Interviewer: The target is the flagellar protein FlbD from Lichenibacterium: MRFLRLTQANTGVTIHVNMDQVVVIAPNKTGGAVLLTTAVDKDAARIVPVKETPQEVVAMLDAGAKPAG

The starting nanobody, numbered sequentially along its chain, is: QVQLVESGGGLVQAGASLRLSCAASGSISSDAIHLMGWYRQAPGKQRELVAAIAGSGDKTNYADSVKGRFTISRDRAKNMVYLQMNSLKPEDTAVYYCNFIIWADGEFQESWGQGTQVTVSS

Co-folded model of the target and the binder:
Amino acid sequence: MRFLRLTQANTGVTIHVNMDQVVVIAPNKTGGAVLLTTAVDKDAARIVPVKETPQEVVAMLDAGAKPAG
Amino acid sequence: QVQLVESGGGLVQAGASLRLSCAASGSISSDAIHLMGWYRQAPGKQRELVAAIAGSGDKTNYADSVKGRFTISRDRAKNMVYLQMNSLKPEDTAVYYCNFIIWADGEFQESWGQGTQVTVSS
Repeated sequence: MRFLRLTQANTGVTIHVNMDQVVVIAPNKTGGAVLLTTAVDKDAARIVPVKETPQEVVAMLDAGAKPAG
Repeated sequence: QVQLVESGGGLVQAGASLRLSCAASGSISSDAIHLMGWYRQAPGKQRELVAAIAGSGDKTNYADSVKGRFTISRDRAKNMVYLQMNSLKPEDTAVYYCNFIIWADGEFQESWGQGTQVTVSS
């Protein structure tokens, strides 16, 4: 499982998103990104707006997928 | 607007199988459909996600209560999603709703069907 620390767009709160469940990363109209997920948990939203841009989210995924250095 | 129509529900005995179908109507490209799912709602309970499939077909997820018994699938050419329900139990009794999440007008938009009843007698 790959979790990223992202910033919820509306609240500024740090959230941990299971990127294995993310099917789309799209630009949000108000800035940042909107993530679409297959989450089934009652507490997990399927549409997740974050402050990070799509490019930033992808860069974070790439950094986590490779060994440091 | 996309309209969704479920079919395939009915009354069955425990242990039987049903296959639910959901068809999207309207002028929508299959490329605009990003997430499809089946939800269910039993009397007195909250609606719950049963199964979801990405528009690409490469990711699926299931509620623990249905894993190994239910299979979600899609027909991309027809903009359809299916739920194969095997080994049905009385606790599977619910109204089943299909849901599409589409990208339109620069945002994700949800569409819901009107639901199809599944009743499993013991």

Designer: Every structure and binding outcome here is a computational prediction, not a measurement.

Interviewer: The first round makes G55A and D58T in the binder's CDR2, where neither residue holds a target contact. Do they improve the fit?

Designer: No, predicted binding is about the same. Neither new residue engages the target either, which probably explains it. The starting design remains the parent sequence.

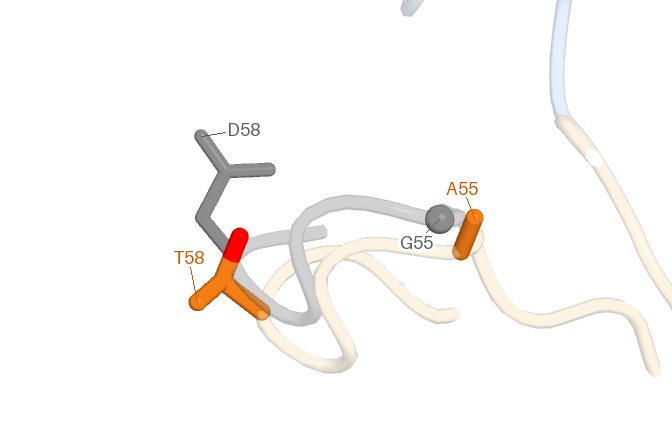
G55A and D58T, with old side chains gray and new ones orange; target residues, blue in close-ups, are too distant to appear. Only one of the repeated predictions is pictured each time, with dashes for its possible hydrogen bonds; a bond that most other predictions lack is treated as absent in the text.

Interviewer: Binder H34 rests on target V24, while N61 touches target T38 and V40 and hydrogen-bonds to the T38 backbone. Does H34W with N61Y outperform the parent sequence?

Designer: It is predicted to underperform, and no reliable binding pose emerges. The larger rings may crowd the interface, though either mutation could be responsible.

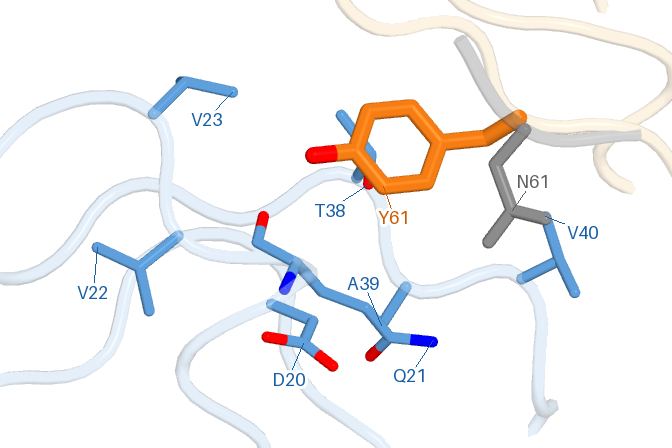
N61Y, overlaid on the earlier pose, near target D20, V23, T38 and V40.

Interviewer: Binder D105 hydrogen-bonds through its backbone to target K29. Which way does binding move with D105Y plus H34L, at the target V24 contact?

Designer: Upward, in the prediction, so this becomes the parent sequence. The binder shifts: L34 lies against target L36, and Y105 has no lasting contact. Binder L35, Y39 and L49 gain target V23, V40 and T38 respectively, while L49 leaves V40, A54 leaves V23, and N61 loses its T38 hydrogen bond. The rearranged hydrophobic packing may explain the gain, but neither mutation can be credited alone.

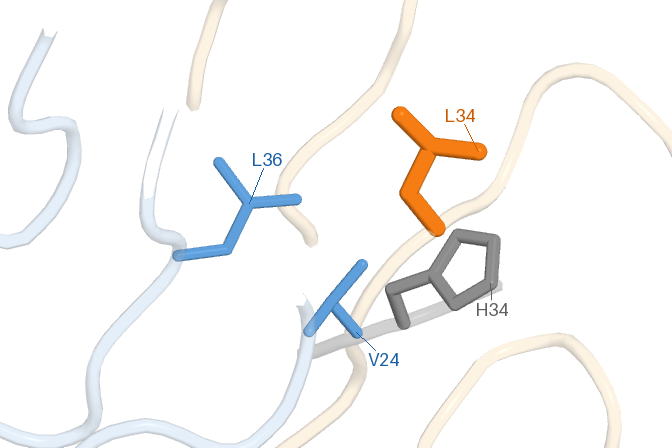
H34L beside target V24 and L36.

Interviewer: Does L34I improve complementarity where that leucine meets target L36?

Designer: No, predicted binding worsens sharply, with no dependable pose. Isoleucine is just as large but branches nearer the backbone, so shape is the likely problem.

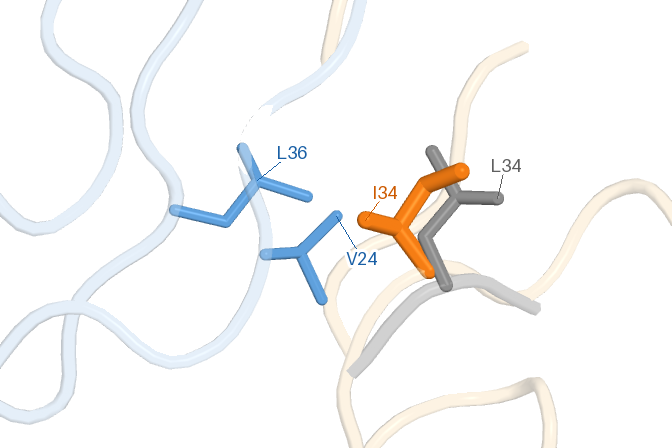
L34I, overlaid on the earlier pose, beside target V24 and L36.

Interviewer: Binder L35 contacts target V23, L36 and T37, and F108 contacts target A26, V34 and I47. Does L35D with F108I beat the parent sequence?

Designer: It falls far behind in the prediction and has no clear placement. Burying a charge and removing a broad ring could each disrupt packing against these mostly nonpolar strands.

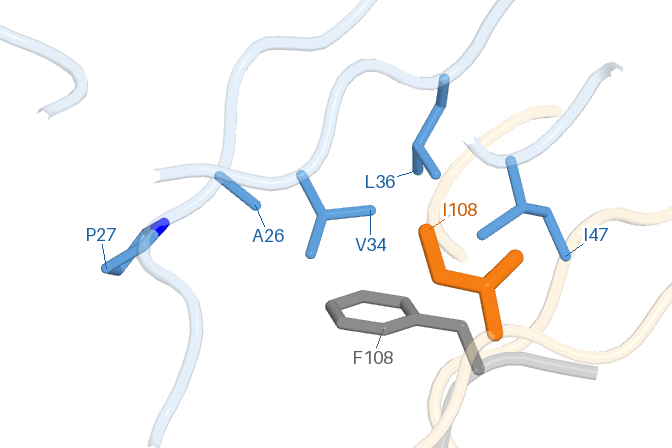
F108I, overlaid on the earlier pose, among target A26, V34, L36 and I47.

Interviewer: Binder I53 has no stable target contact, and N99 only grazes target R46. Where do I53Y and N99E take binding?

Designer: Steeply downward, as modelled, leaving the pose uncertain. Glutamate might be expected to pair with arginine, but it could be partly buried here, or the tyrosine could distort CDR2. The contacts don't settle it.

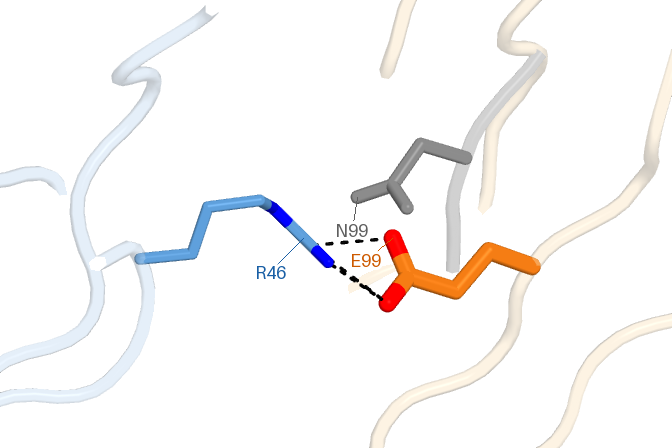
N99E near target R46.

Interviewer: Binder I101 sits against target L36, R46 and I47. Does I101D make a better match?

Designer: No, computed binding is much worse, with no convincing pose. Even with an arginine nearby, aspartate probably pays heavily for shedding water beside two hydrophobic side chains.

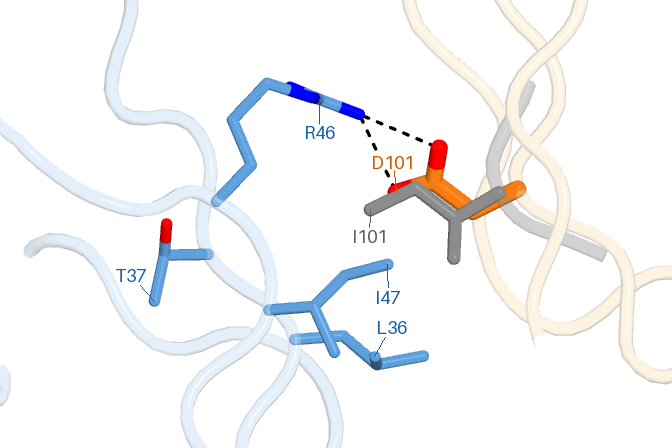
I101D among target L36, T37, R46 and I47.

Interviewer: Binder A54 brushes target V23 and V24, while K59 lies along V23 and hydrogen-bonds to the target's V22 backbone. Does A54I with K59L surpass the parent sequence?

Designer: It is predicted to do far worse, and its placement is unresolved. Leucine cannot make lysine's side-chain hydrogen bond, and isoleucine may overfill the space at 54.

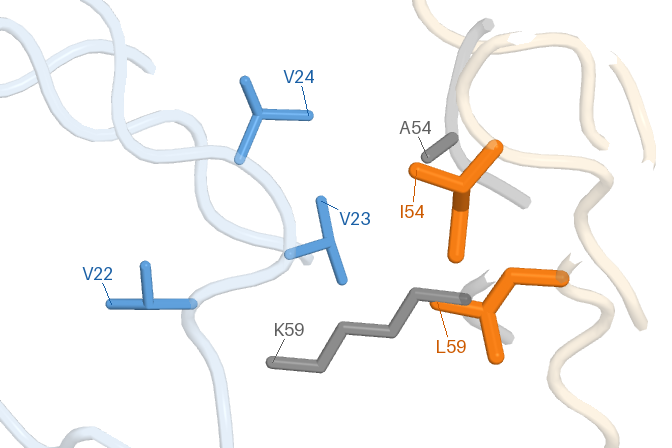
A54I and K59L beside target V22, V23 and V24.

Interviewer: A54W changes that same lightly touching alanine, and I101V changes the contact with target L36, R46 and I47. How does binding respond?

Designer: The prediction drops a long way, with no trustworthy pose. Tryptophan may clash, or the shorter valine may leave a gap; this round cannot separate them.

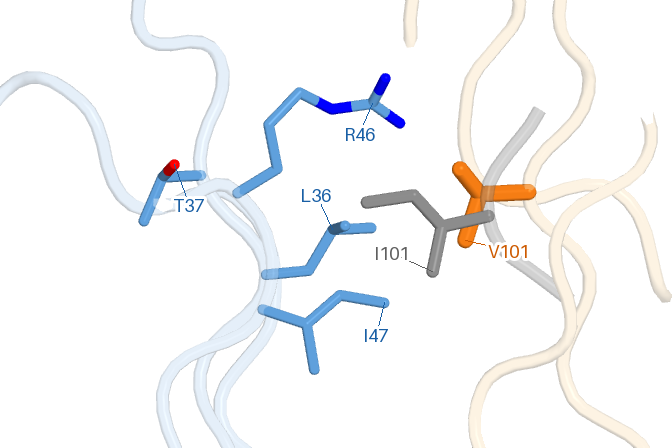
I101V among target L36, T37, R46 and I47.

Interviewer: Neither S56 nor Y105 of the binder consistently touches the target. Do S56I and Y105D improve the interface?

Designer: No, predicted binding worsens. Both positions stay out of steady contact, while binder W112 loses its packing against target R46. The effect seems indirect, and its source is unclear.

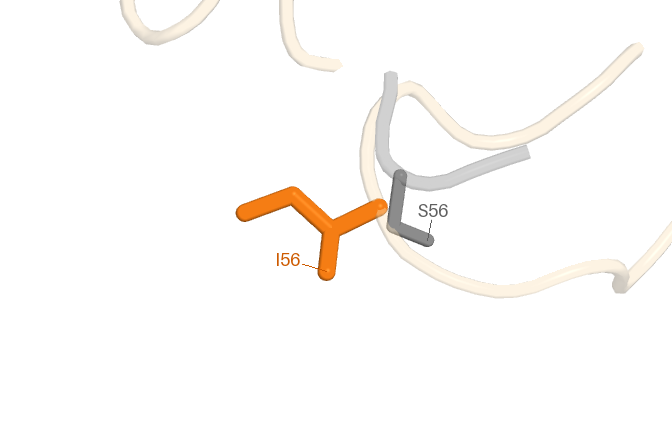
S56I, with no target residue near enough to show.

Interviewer: Does K59H alone outperform the parent sequence, whose lysine reaches target V23 and the V22 backbone?

Designer: It underperforms badly in the prediction, without a well-defined pose. Histidine can donate a hydrogen bond, but probably lacks the reach and flexibility this one requires.

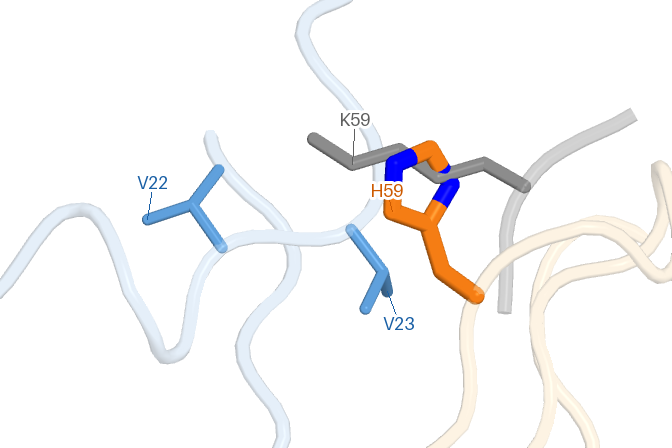
K59H beside target V22 and V23.

Interviewer: Back at binder L34, which leans on target L36, in what direction does L34Y move binding?

Designer: Upward, by prediction, and the mutation joins the parent sequence. Y34 keeps the contact with target L36, binder F108 now reaches that leucine too, and binder W112 comes away from target R46. The flat ring may help the neighbouring side chains settle around L36. Like leucine, tyrosine also avoids isoleucine's early branch.

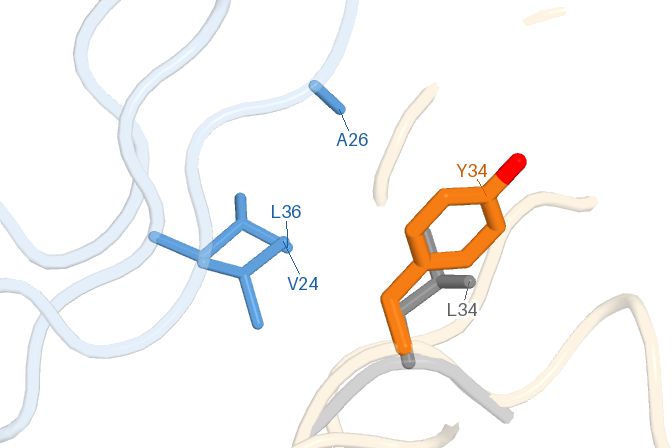
L34Y near target V24, A26 and L36.

Interviewer: Binder F108 now covers target V34, L36 and I47. Does F108I by itself improve complementarity?

Designer: No, modelled binding is far worse. I108 keeps only V34, and the binder shifts. Its Y34, Y39 and L49 pick up target V24, R46 and V40 respectively, but L35 loses target V23 and L36, and Y39 loses target T38. The phenyl ring apparently anchors the pose by spanning a patch too wide for isoleucine.

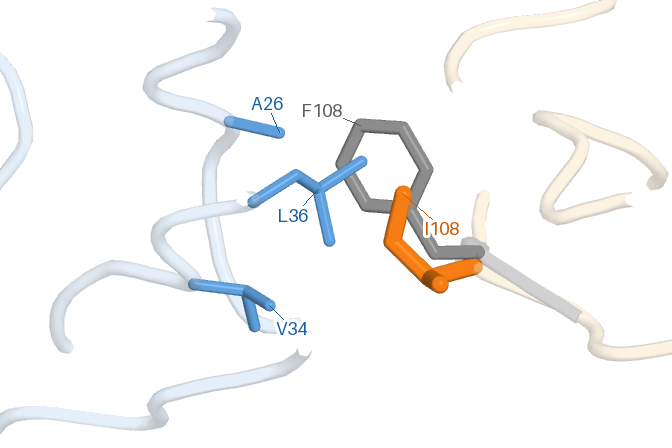
F108I, with the old binder overlaid on the new pose, near target A26, V34 and L36.

Interviewer: F108S replaces that same ring, and L35D replaces the leucine on target V23, L36 and T37. Does the pair beat the parent sequence?

Designer: It trails far behind in predicted binding, with no credible pose. Both mutations put small polar groups against nonpolar surface, which probably removes much of the hydrophobic packing.

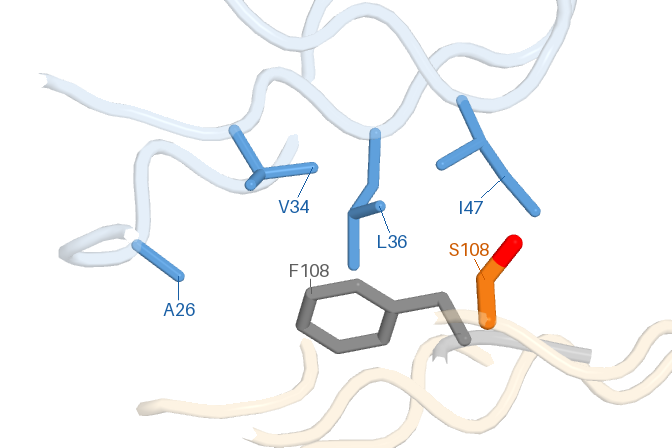
F108S, overlaid on the earlier pose, among target A26, V34, L36 and I47.

Interviewer: Binder N61 now hydrogen-bonds to the target's D20 backbone, and the backbone of binder G106 bonds to target K29. Which way do N61M and G106E move binding?

Designer: Upward in the model, and both enter the parent sequence. M61 trades the hydrogen bond for packing against target Q21, V23 and T38. E106 keeps the backbone bond and adds a salt bridge to K29. The flexible nonpolar chain, the charge pair or both could supply the gain.

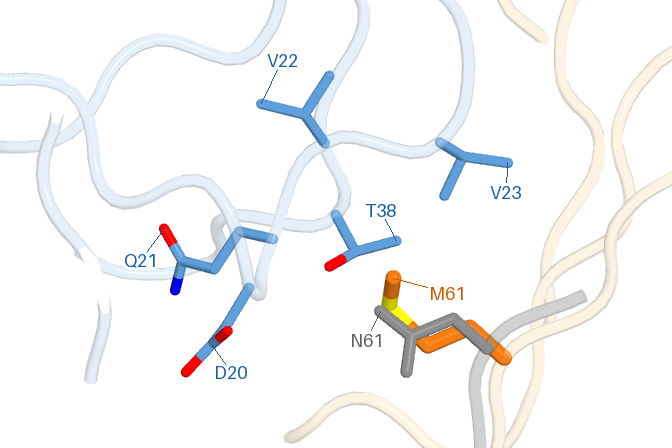
N61M among target D20, Q21, V23 and T38.

Interviewer: Binder M36 makes no persistent target contact. Does M36L improve the fit?

Designer: No, expected binding is essentially unchanged, so the parent sequence stays. Leucine doesn't engage the target either, and this conservative swap seems to be tolerated.

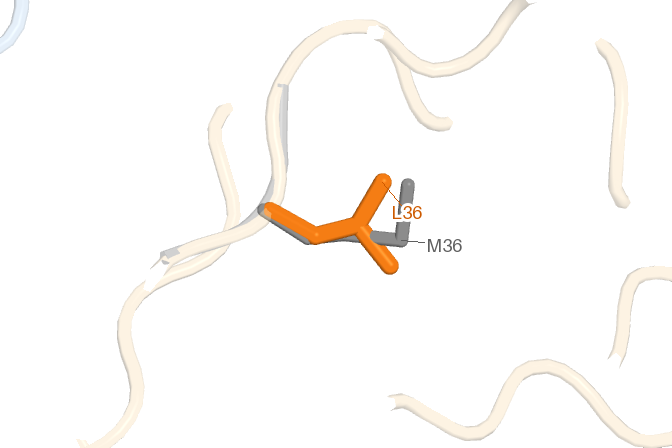
M36L, with no target residue close enough to draw.

Interviewer: Binder M61 touches target Q21, V23 and T38, while E110 lies against target R46 and forms a salt bridge with it. Does M61K with E110W outperform the parent sequence?

Designer: It is predicted to underperform. K61 touches target V23 and bonds to the D20 backbone, while W110 contacts target R46 and I47 without the salt bridge. Binder Y39 switches its hydrogen bond from R46 to the target's T38 backbone, and I101 loses target I47. Weaker polar pairing around R46 may be the cost, as may the lost methionine packing.

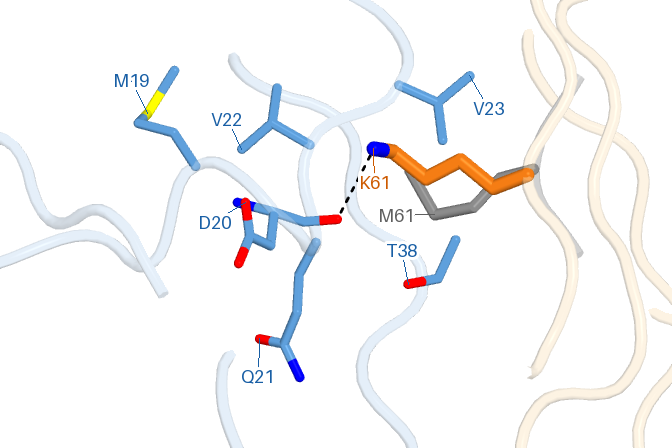
M61K among target D20, Q21, V23 and T38.

Interviewer: Binder A32 has no regular partner on the target. In what direction, if any, does A32S move binding?

Designer: Predicted binding stays roughly put, probably because serine finds no partner either. The mutation is not kept.

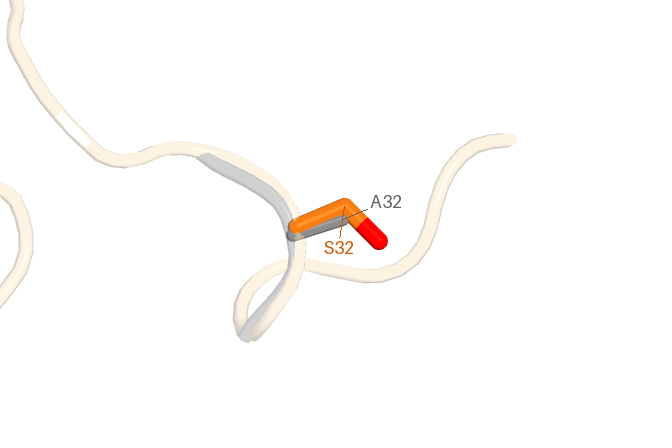
A32S, with no target residue within drawing range.

Interviewer: Which design comes out best overall?

Designer: The one carrying H34Y, N61M, D105Y and G106E relative to the start. It has a confidently modelled interface and is predicted to bind far better than the starting nanobody: QVQLVESGGGLVQAGASLRLSCAASGSISSDAIYLMGWYRQAPGKQRELVAAIAGSGDKTMYADSVKGRFTISRDRAKNMVYLQMNSLKPEDTAVYYCNFIIWAYEEFQESWGQGTQVTVSS

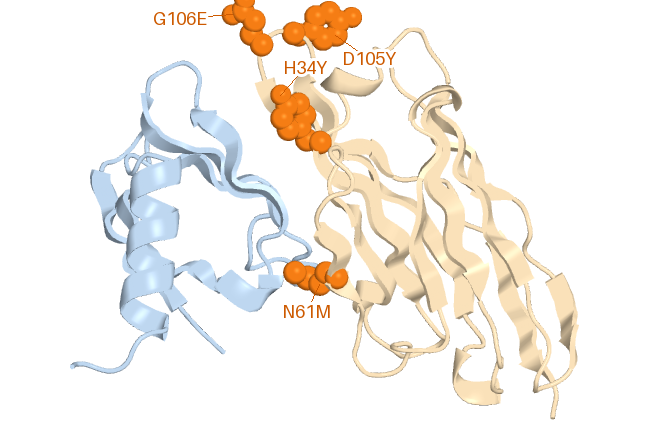
The final complex, with the target pale blue, the binder pale orange and side chains changed from the start as orange spheres.

Interviewer: So what does this target want from a binder?

Designer: The predictions favor hydrophobic cover for its strands, centred on target L36 and extending to V23, V34 and I47. The binder supplies this with a broad ring at F108, aliphatic side chains at L35 and I101, and Y34, where tyrosine does better than leucine and isoleucine does far worse. Single mutations support the choices at 34, 101 and 108; the case for L35 rests on its contacts and on paired mutations.

Around that core, the models favor a long hydrogen-bond donor at binder K59 for the target's V22 backbone, and binder Y39, N99 and E110 as polar partners for target R46. Binder M61, packed near target T38, and E106, paired with target K29, are favored together.

They disfavor charge in the hydrophobic core, a smaller side chain at 108 and a shorter one at 59. Bulk at 54 and loss of the acid at 110 also look risky, though both appear only alongside other mutations.